# Nanobody design against Campylobacter concisus glutamate racemase

The target is glutamate racemase from Campylobacter concisus: MRIGIFDSGLGGLSVLNEALSKLSEHEFLYYADVKNVPYGQKSRDEILKFSFDAVKFLVKNGAKAVVVACNTATSVAIKELRANLSVPIIGMEPAVKKAHDLSHDDALKTLVIATPVTVNGAKLKELIINLNAKDKTELLALPRLVNFAEKAEFESENVKSYLKEELVKFDLSKFDFLVLGCTHFNYFKDSLREILPPNVSIIDGNEGTIKRLISELGLKISSVNLTPNVKFFYSGEEVCEQNELEKISRNLARLEKMRAIC

The starting binder is a nanobody (both chains are numbered sequentially): QVQLQESGGGLVQPGGSLRLSCAASGFPLSEARMRWYRQAPGEEREFVAFISQEGDYTNYADSVKGRFTISRDNGKNTLYLQMNSLKPEDTAVYFCVAIGPDLERSWGQGTQVTVSS

Computed backbone of the complex, before any changes:
Amino acid sequence: MRIGIFDSGLGGLSVLNEALSKLSEHEFLYYADVKNVPYGQKSRDEILKFSFDAVKFLVKNGAKAVVVACNTATSVAIKELRANLSVPIIGMEPAVKKAHDLSHDDALKTLVIATPVTVNGAKLKELIINLNAKDKTELLALPRLVNFAEKAEFESENVKSYLKEELVKFDLSKFDFLVLGCTHFNYFKDSLREILPPNVSIIDGNEGTIKRLISELGLKISSVNLTPNVKFFYSGEEVCEQNELEKISRNLARLEKMRAIC
Amino acid sequence: QVQLQESGGGLVQPGGSLRLSCAASGFPLSEARMRWYRQAPGEEREFVAFISQEGDYTNYADSVKGRFTISRDNGKNTLYLQMNSLKPEDTAVYFCVAIGPDLERSWGQGTQVTVSS
Repeated sequence: MRIGIFDSGLGGLSVLNEALSKLSEHEFLYYADVKNVPYGQKSRDEILKFSFDAVKFLVKNGAKAVVVACNTATSVAIKELRANLSVPIIGMEPAVKKAHDLSHDDALKTLVIATPVTVNGAKLKELIINLNAKDKTELLALPRLVNFAEKAEFESENVKSYLKEELVKFDLSKFDFLVLGCTHFNYFKDSLREILPPNVSIIDGNEGTIKRLISELGLKISSVNLTPNVKFFYSGEEVCEQNELEKISRNLARLEKMRAIC
Repeated sequence: QVQLQESGGGLVQPGGSLRLSCAASGFPLSEARMRWYRQAPGEEREFVAFISQEGDYTNYADSVKGRFTISRDNGKNTLYLQMNSLKPEDTAVYFCVAIGPDLERSWGQGTQVTVSS
């Protein structure tokens, strides 16, 4: 089956990496909207338009389902995409539900880091209210991490200083989880682990998103030893240049290294 | 397969001390981060203390800081909670919890601590 994966940029490669570990027999189309990244500070009308353009492109190119691997685009566009497209559309949610389920209703808090649009979005707020977790959940917008990730700037002092300055706002001894509410933030798990005290666990929504994809489509999980079948597109243009393919490969290798960090 | 069994609870007067033990079986304690929780009747479960796998980091709830000490003996596969200067507010069922590398939690059955004159 041909499956589309859309992200505003290269953050959704973390979702692709998860998909390849379980669905190696399938064909993937990966769409990064590099002309318009970052989405986390765009208007809702812009994000909606960009999301429709990307998802329509993937369907036109034979995608039988599309994963919206952008938390910001999911927050803004998922309802409209589902209403106007005939293929299954699977969105990202912050891993707040997983944090809630793992916490067993204790008094420790969850910190959700995301883009400004996601932090202020109705979807995340409604989810937190529905989980009865409003008093136990803090939100923090980290827009600069998207820019750092798109430049492949993962371990610089600029990244570490930014994270330290933002996280000092919280008494992290009172927290159980840090939730990655943006797929781009997966690139920074090592820096986050250095800053976070050992009592805080890092979680993301990638595994849960792929489990939902599998469940909605009735897919068979495969043991992975197959060469990946993936085509990459930047804002509607297929990526064929060797230098760009090597950059994607290095990003995927980094994301695989980050998977074990929790 | 993972089993945690608390012991050492009982009745103690205010100002007294107790030492709780949590014996782990079915897994090496060295592979888990460990916590103590407590729950008083009609109340939500409350975090008490955390200890890292190596024992080099500990964290405490404000209500017990300075009075309680969490420790581990990986050789005996056992977690401890030393509770000093006990108050009636410390009356609760105390649970140990193992957090594995997959973030799944395994709970003990609990041991009752009652602080009363």

All structures and binding outcomes here are computed rather than measured.

## Design 1: S52L

The binder's S52, in CDR2, rests against target P198. Does S52L strengthen predicted binding?

No, predicted binding gets much weaker, and no reliable pose emerges. A branched leucine may be too bulky beside this proline. The starting design remains the reference.

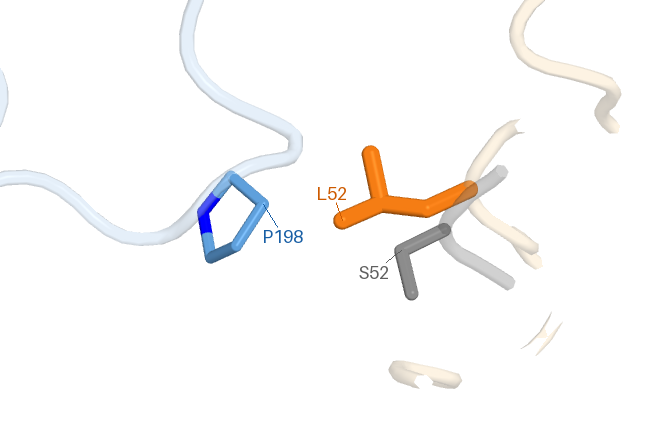
S52L beside target P198, with the old side chain gray, the new one orange and target residues blue. In every panel, a dashed line is a polar contact in that particular model; some don't hold up in repeat predictions, and the text doesn't count them.

## Design 2: R35T+L103Q

Binder R35 (CDR1) forms a salt bridge with target D176 and a hydrogen bond to the N199 backbone. Binder L103 (CDR3) lies against target S201, I203 and C262. Is R35T+L103Q tolerated without loss of predicted affinity?

No, much of the predicted affinity is lost, and the complex becomes uncertain. Threonine removes a charge and glutamine makes a greasy contact polar, so either could be responsible.

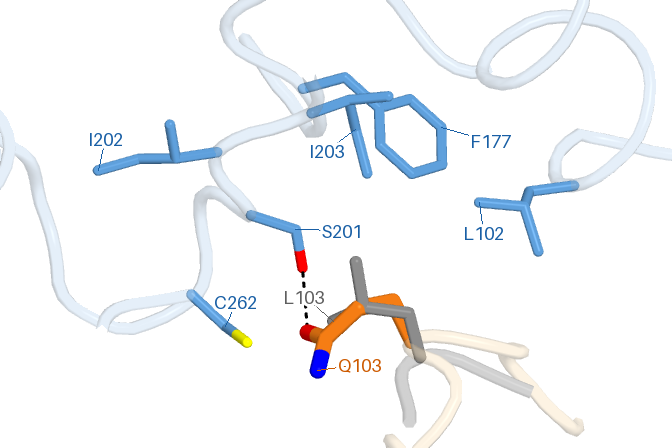
L103Q with target S201, I203 and C262.

## Design 3: R35A+R105E

Like R35, binder R105 (CDR3) pairs with target D176. It also touches target H104 and hydrogen-bonds to the L102 backbone. What happens to predicted binding with R35A+R105E?

It probably deteriorates sharply, with no dependable pose. D176 would lose its positive partners and face a negative glutamate, a plausible cause, though the replacements are not tested separately.

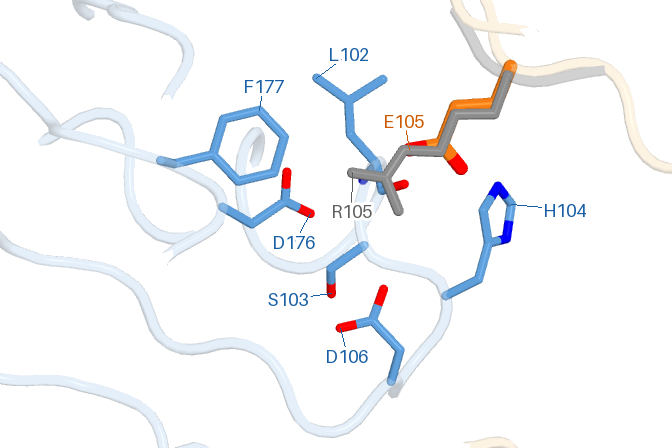
R105E, laid onto the reference pose, near target L102, H104 and D176.

## Design 4: R33L

Binder R33 (CDR1) hydrogen-bonds to target S201 and the P198 backbone, while sitting near the like-charged target R193. Is R33L a neutral change for predicted binding?

No, it is predicted to be very detrimental, leaving the binder's placement unresolved. Leucine's side chain cannot form hydrogen bonds, a loss that seems to outweigh any relief from repulsion.

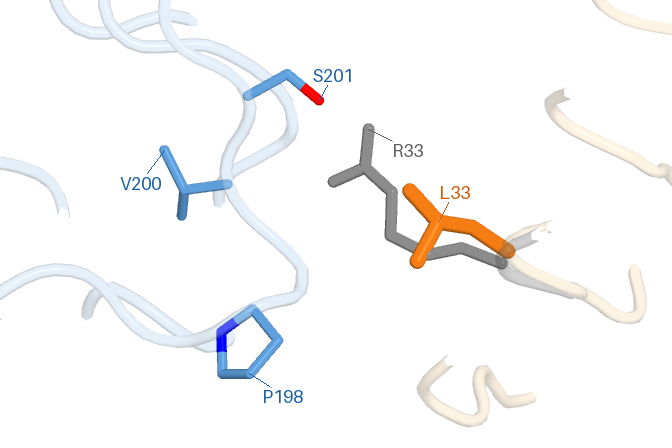
R33L, laid onto the reference pose, near target P198, V200 and S201.

## Design 5: P28T

Binder P28 (CDR1) has no lasting contact with the target. If the reference acquired P28T, which way would predicted binding move?

Probably nowhere. Threonine also stays clear of the target, and binder R105 loses its packing against target H104 at no evident cost. The replacement is not kept.

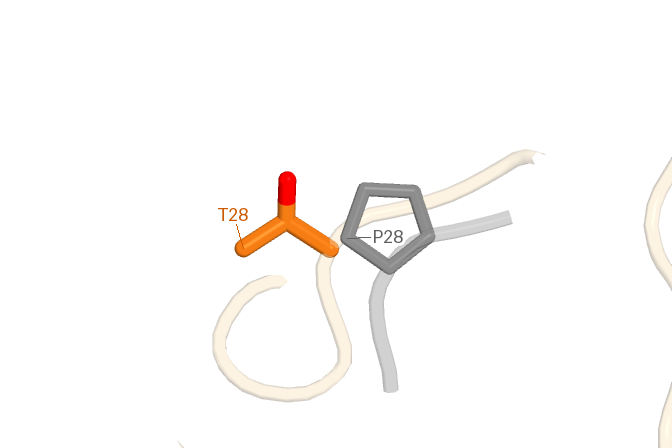
P28T, with no target residue close enough to draw.

## Design 6: L29F+S52D

Binder L29 (CDR1) makes no consistent target contact, while S52 leans on target P198. Does L29F+S52D strengthen predicted binding?

Yes, predicted binding strengthens, and this design becomes the reference. F29 stays off the target and D52 only grazes P198. Elsewhere, binder R105 gains packing against target F177, and binder R33 is no longer close to target R193. These indirect shifts may explain the gain, but neither replacement can be credited alone.

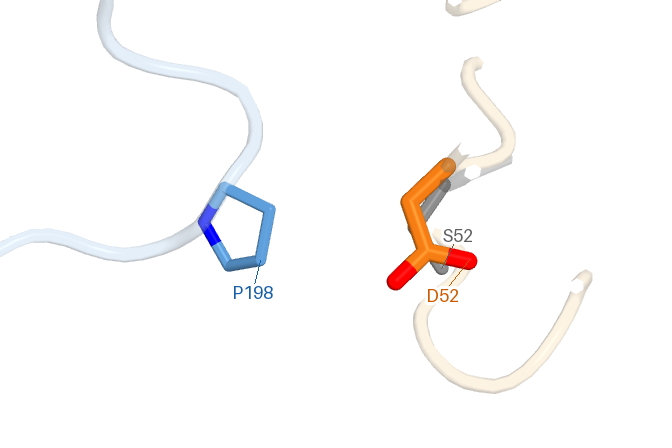
S52D beside target P198.

## Design 7: E104W

Binder E104 (CDR3) just brushes target L102. Is E104W tolerated without loss of predicted affinity?

No, predicted affinity falls steeply and no convincing pose remains. So light a contact does not explain the loss. Tryptophan may crowd the interface or disturb the loop carrying binder L103 and R105.

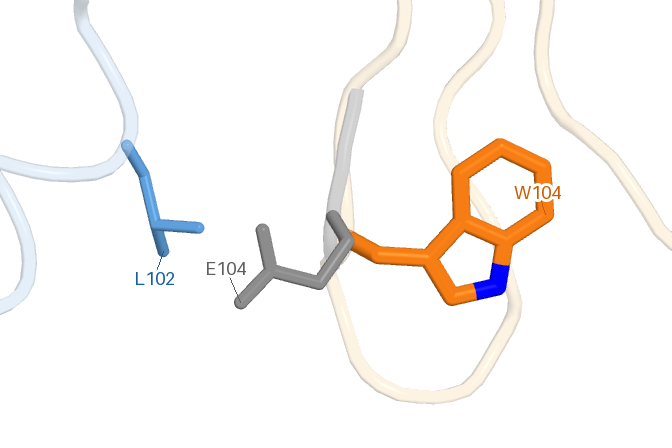
E104W near target L102.

## Design 8: Y57G+N59I

In CDR2, binder Y57 covers target P197, P198 and N199 and hydrogen-bonds to N199. Binder N59 hydrogen-bonds to the backbone of target S173. What happens to predicted binding with Y57G+N59I?

It probably deteriorates greatly, and the binder finds no settled position. Glycine removes the ring lying on the target's loop, and isoleucine cannot replace asparagine's hydrogen bond. Either loss could matter.

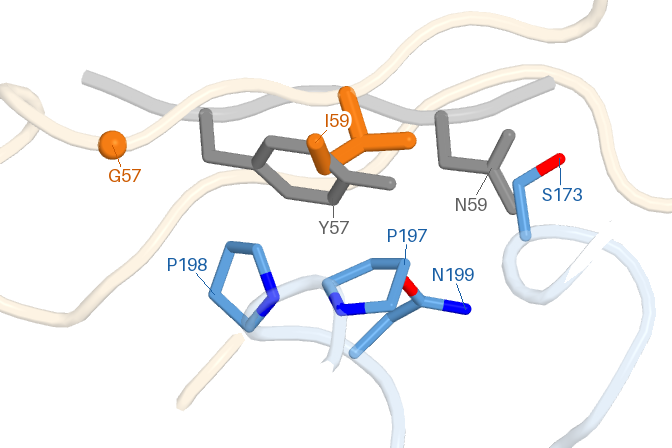
Y57G and N59I with target S173, P197, P198 and N199.

## Design 9: F50S+L103A

Binder F50 (CDR2) presses against target P198 and N199, and binder L103 against target S201. Is F50S+L103A neutral for predicted binding?

No, it is predicted to be highly detrimental, with no trustworthy pose. Both replacements shrink hydrophobic side chains and probably leave gaps, though their shares of the loss are unknown.

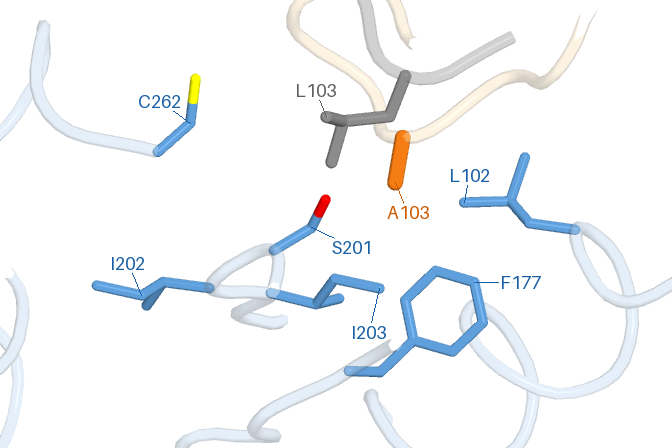
L103A with target S201, I203 and C262.

## Design 10: E54K

Binder E54 (CDR2) has no persistent target contact. Were the reference to acquire E54K, which direction would predicted binding take?

Upward, most likely. Lysine makes no persistent contact either, so direct interactions do not explain the gain, though the charge reversal might act at longer range. E54K joins L29F+S52D in the new reference.

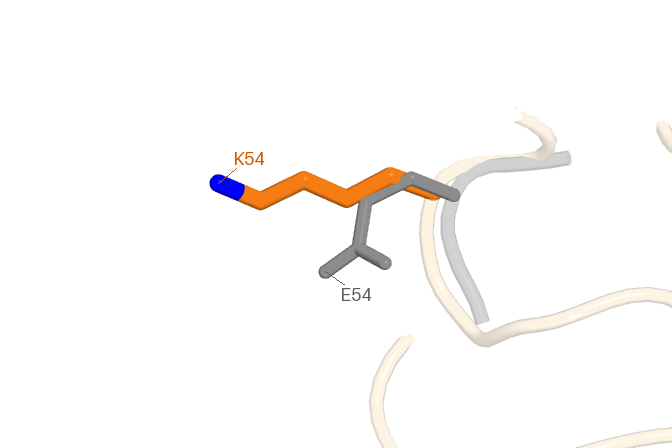
E54K, with no target residue close enough to draw.

## Design 11: R35N+P101Y

Binder R35 holds target D176 and the N199 backbone, while binder P101 (CDR3) skims target C262. Does R35N+P101Y strengthen predicted binding?

No, predicted binding gets far weaker. N35 makes no stable target contact, and Y101 still only skims C262. The lost salt bridge and hydrogen bond are a likely cause, but removing the proline could also reshape CDR3.

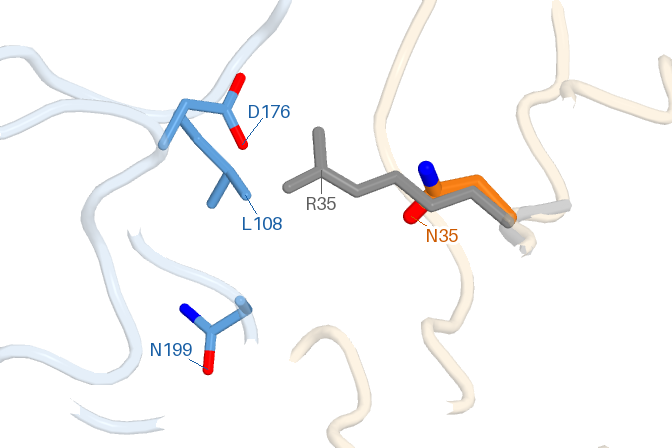
R35N with target L108, D176 and N199.

## Design 12: P28T

Binder P28 still has no regular target contact in the current reference. Is P28T tolerated here without loss of predicted affinity?

Yes, predicted affinity is essentially unchanged. Threonine again stays off the target, which probably explains the indifference. The reference keeps its proline.

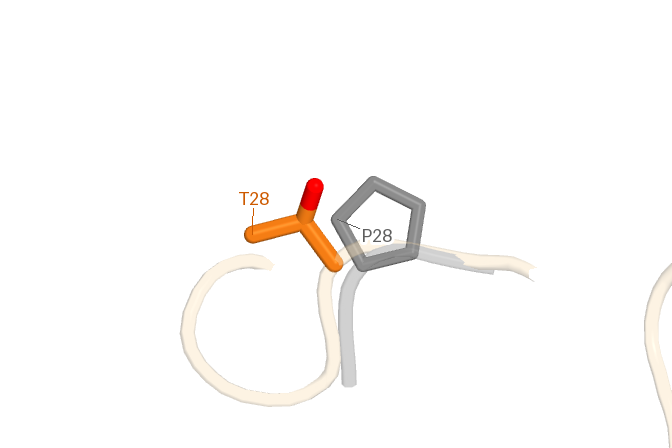
P28T in the current reference, with no target residue near enough to draw.

## Design 13: F50Y

The ring of binder F50 sits against target P198 and N199. What happens to predicted binding with F50Y?

It probably deteriorates severely, and the pose becomes unreliable. Tyrosine adds only a hydroxyl, which suggests a snug site with no room or bonding partner for that polar group.

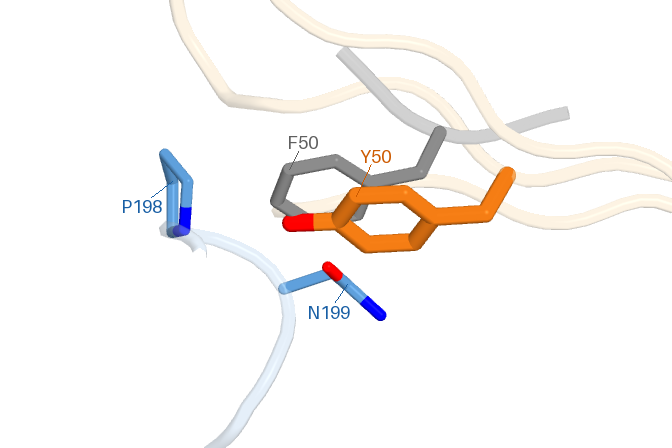
F50Y beside target P198 and N199.

## Design 14: R35E+L103M

Binder R35 pairs with target D176 and bonds to the N199 backbone, while binder L103 meets target S201, I203 and C262. Is R35E+L103M neutral for predicted binding?

No, it is predicted to do great harm, with no well-defined complex. Glutamate would be expected to repel D176. Methionine stays hydrophobic but changes shape, so it may contribute too.

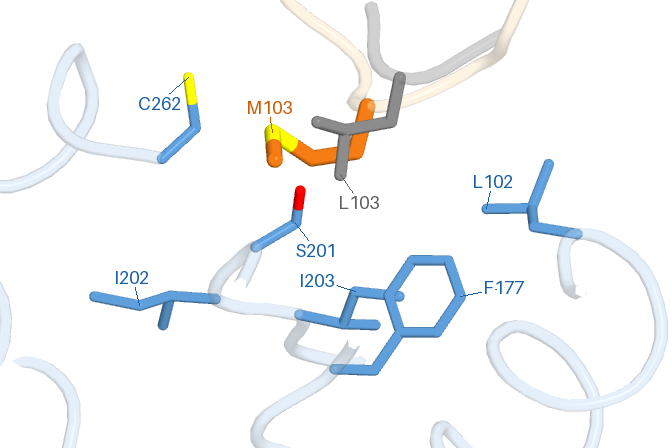
L103M with target S201, I203 and C262.

## Design 15: R33L+F50T

Binder R33 hydrogen-bonds to target S201 and the P198 backbone, and binder F50 lies on target P198 and N199. If the reference acquired R33L+F50T, where would predicted binding go?

Far downward, most likely, with no credible pose. R33L alone was very damaging in Design 4, so this says little about threonine at position 50.

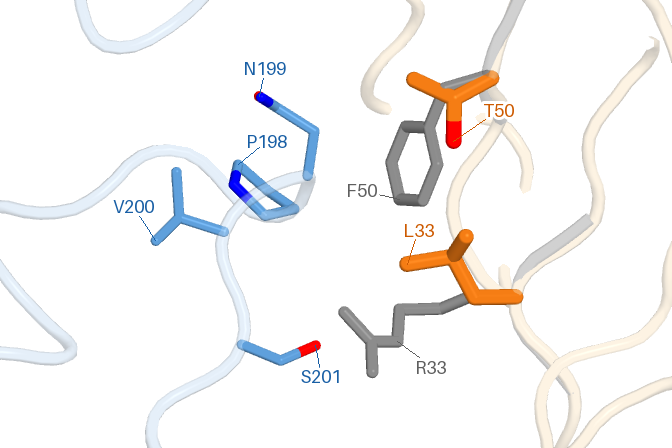
R33L and F50T, laid onto the reference pose, near target P198, N199 and S201.

## Design 16: N59Y

Binder N59 hydrogen-bonds to the backbone of S173, in a target helix. Does N59Y strengthen predicted binding?

No, predicted binding gets much weaker, and the binder's position is uncertain. Tyrosine is probably too long to reproduce asparagine's bond and may crowd this spot.

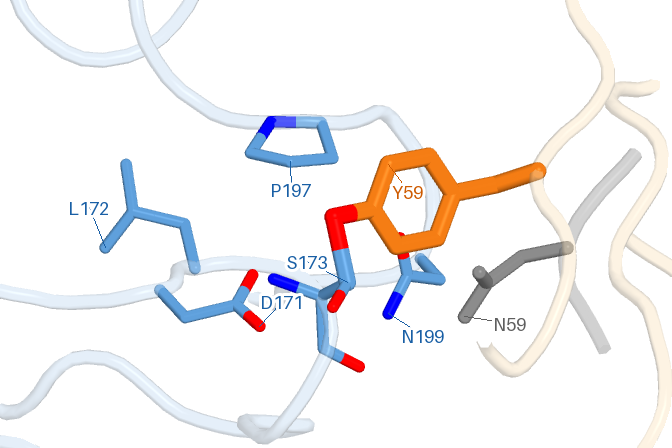
N59Y near target L172, S173, P197 and N199.

## Design 17: R33Y

Binder R33 reaches target S201 and the P198 backbone through hydrogen bonds. Is R33Y tolerated without loss of predicted affinity?

No, the predicted loss is large, and no firm pose results. Together with R33L, this suggests that the site needs arginine's flexible reach and hydrogen-bond donors, which a rigid ring with a hydroxyl cannot match.

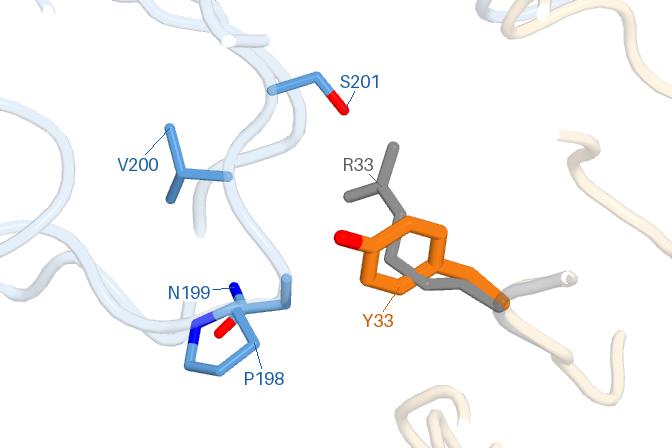
R33Y, laid onto the reference pose, near target P198, N199 and S201.

## The best design and what the target favors

The best is Design 10, carrying L29F+S52D+E54K: QVQLQESGGGLVQPGGSLRLSCAASGFPFSEARMRWYRQAPGEEREFVAFIDQKGDYTNYADSVKGRFTISRDNGKNTLYLQMNSLKPEDTAVYFCVAIGPDLERSWGQGTQVTVSS

It is predicted to bind far better than the starting design, with moderate confidence in the modelled interface.

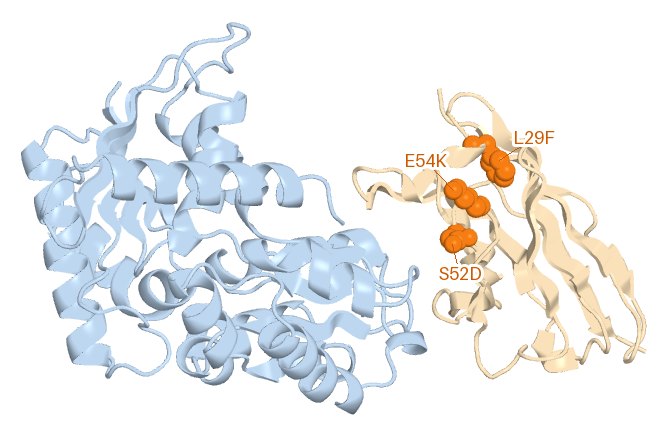
The final complex, with the target pale blue, the binder pale orange and the changed side chains as orange spheres.

The predictions favor keeping the side chains that grip the target's P197–N199 loop and its surroundings. Single replacements give the clearest support: binder position 33 favors arginine, bonding to target S201 and the P198 backbone; position 50 favors phenylalanine against target P198 and N199; and position 59 favors a compact asparagine, bonding to the target's S173 backbone.

Paired replacements suggest, less directly, keeping binder R35 and R105 as positive partners for target D176, the aromatic Y57 over the loop, and the hydrophobic L103 against target S201, I203 and C262. The binder's framework adds untested contacts: Y37 with target D106, F47 with target L108, and D62 with target K174.

The predicted gains come from positions at or beyond the edge of the interface, although bulk there can be costly, as with S52L and E104W. Overall, the predictions favor refining the periphery while avoiding lost hydrogen bonds, smaller hydrophobic side chains and negative charge facing target D176.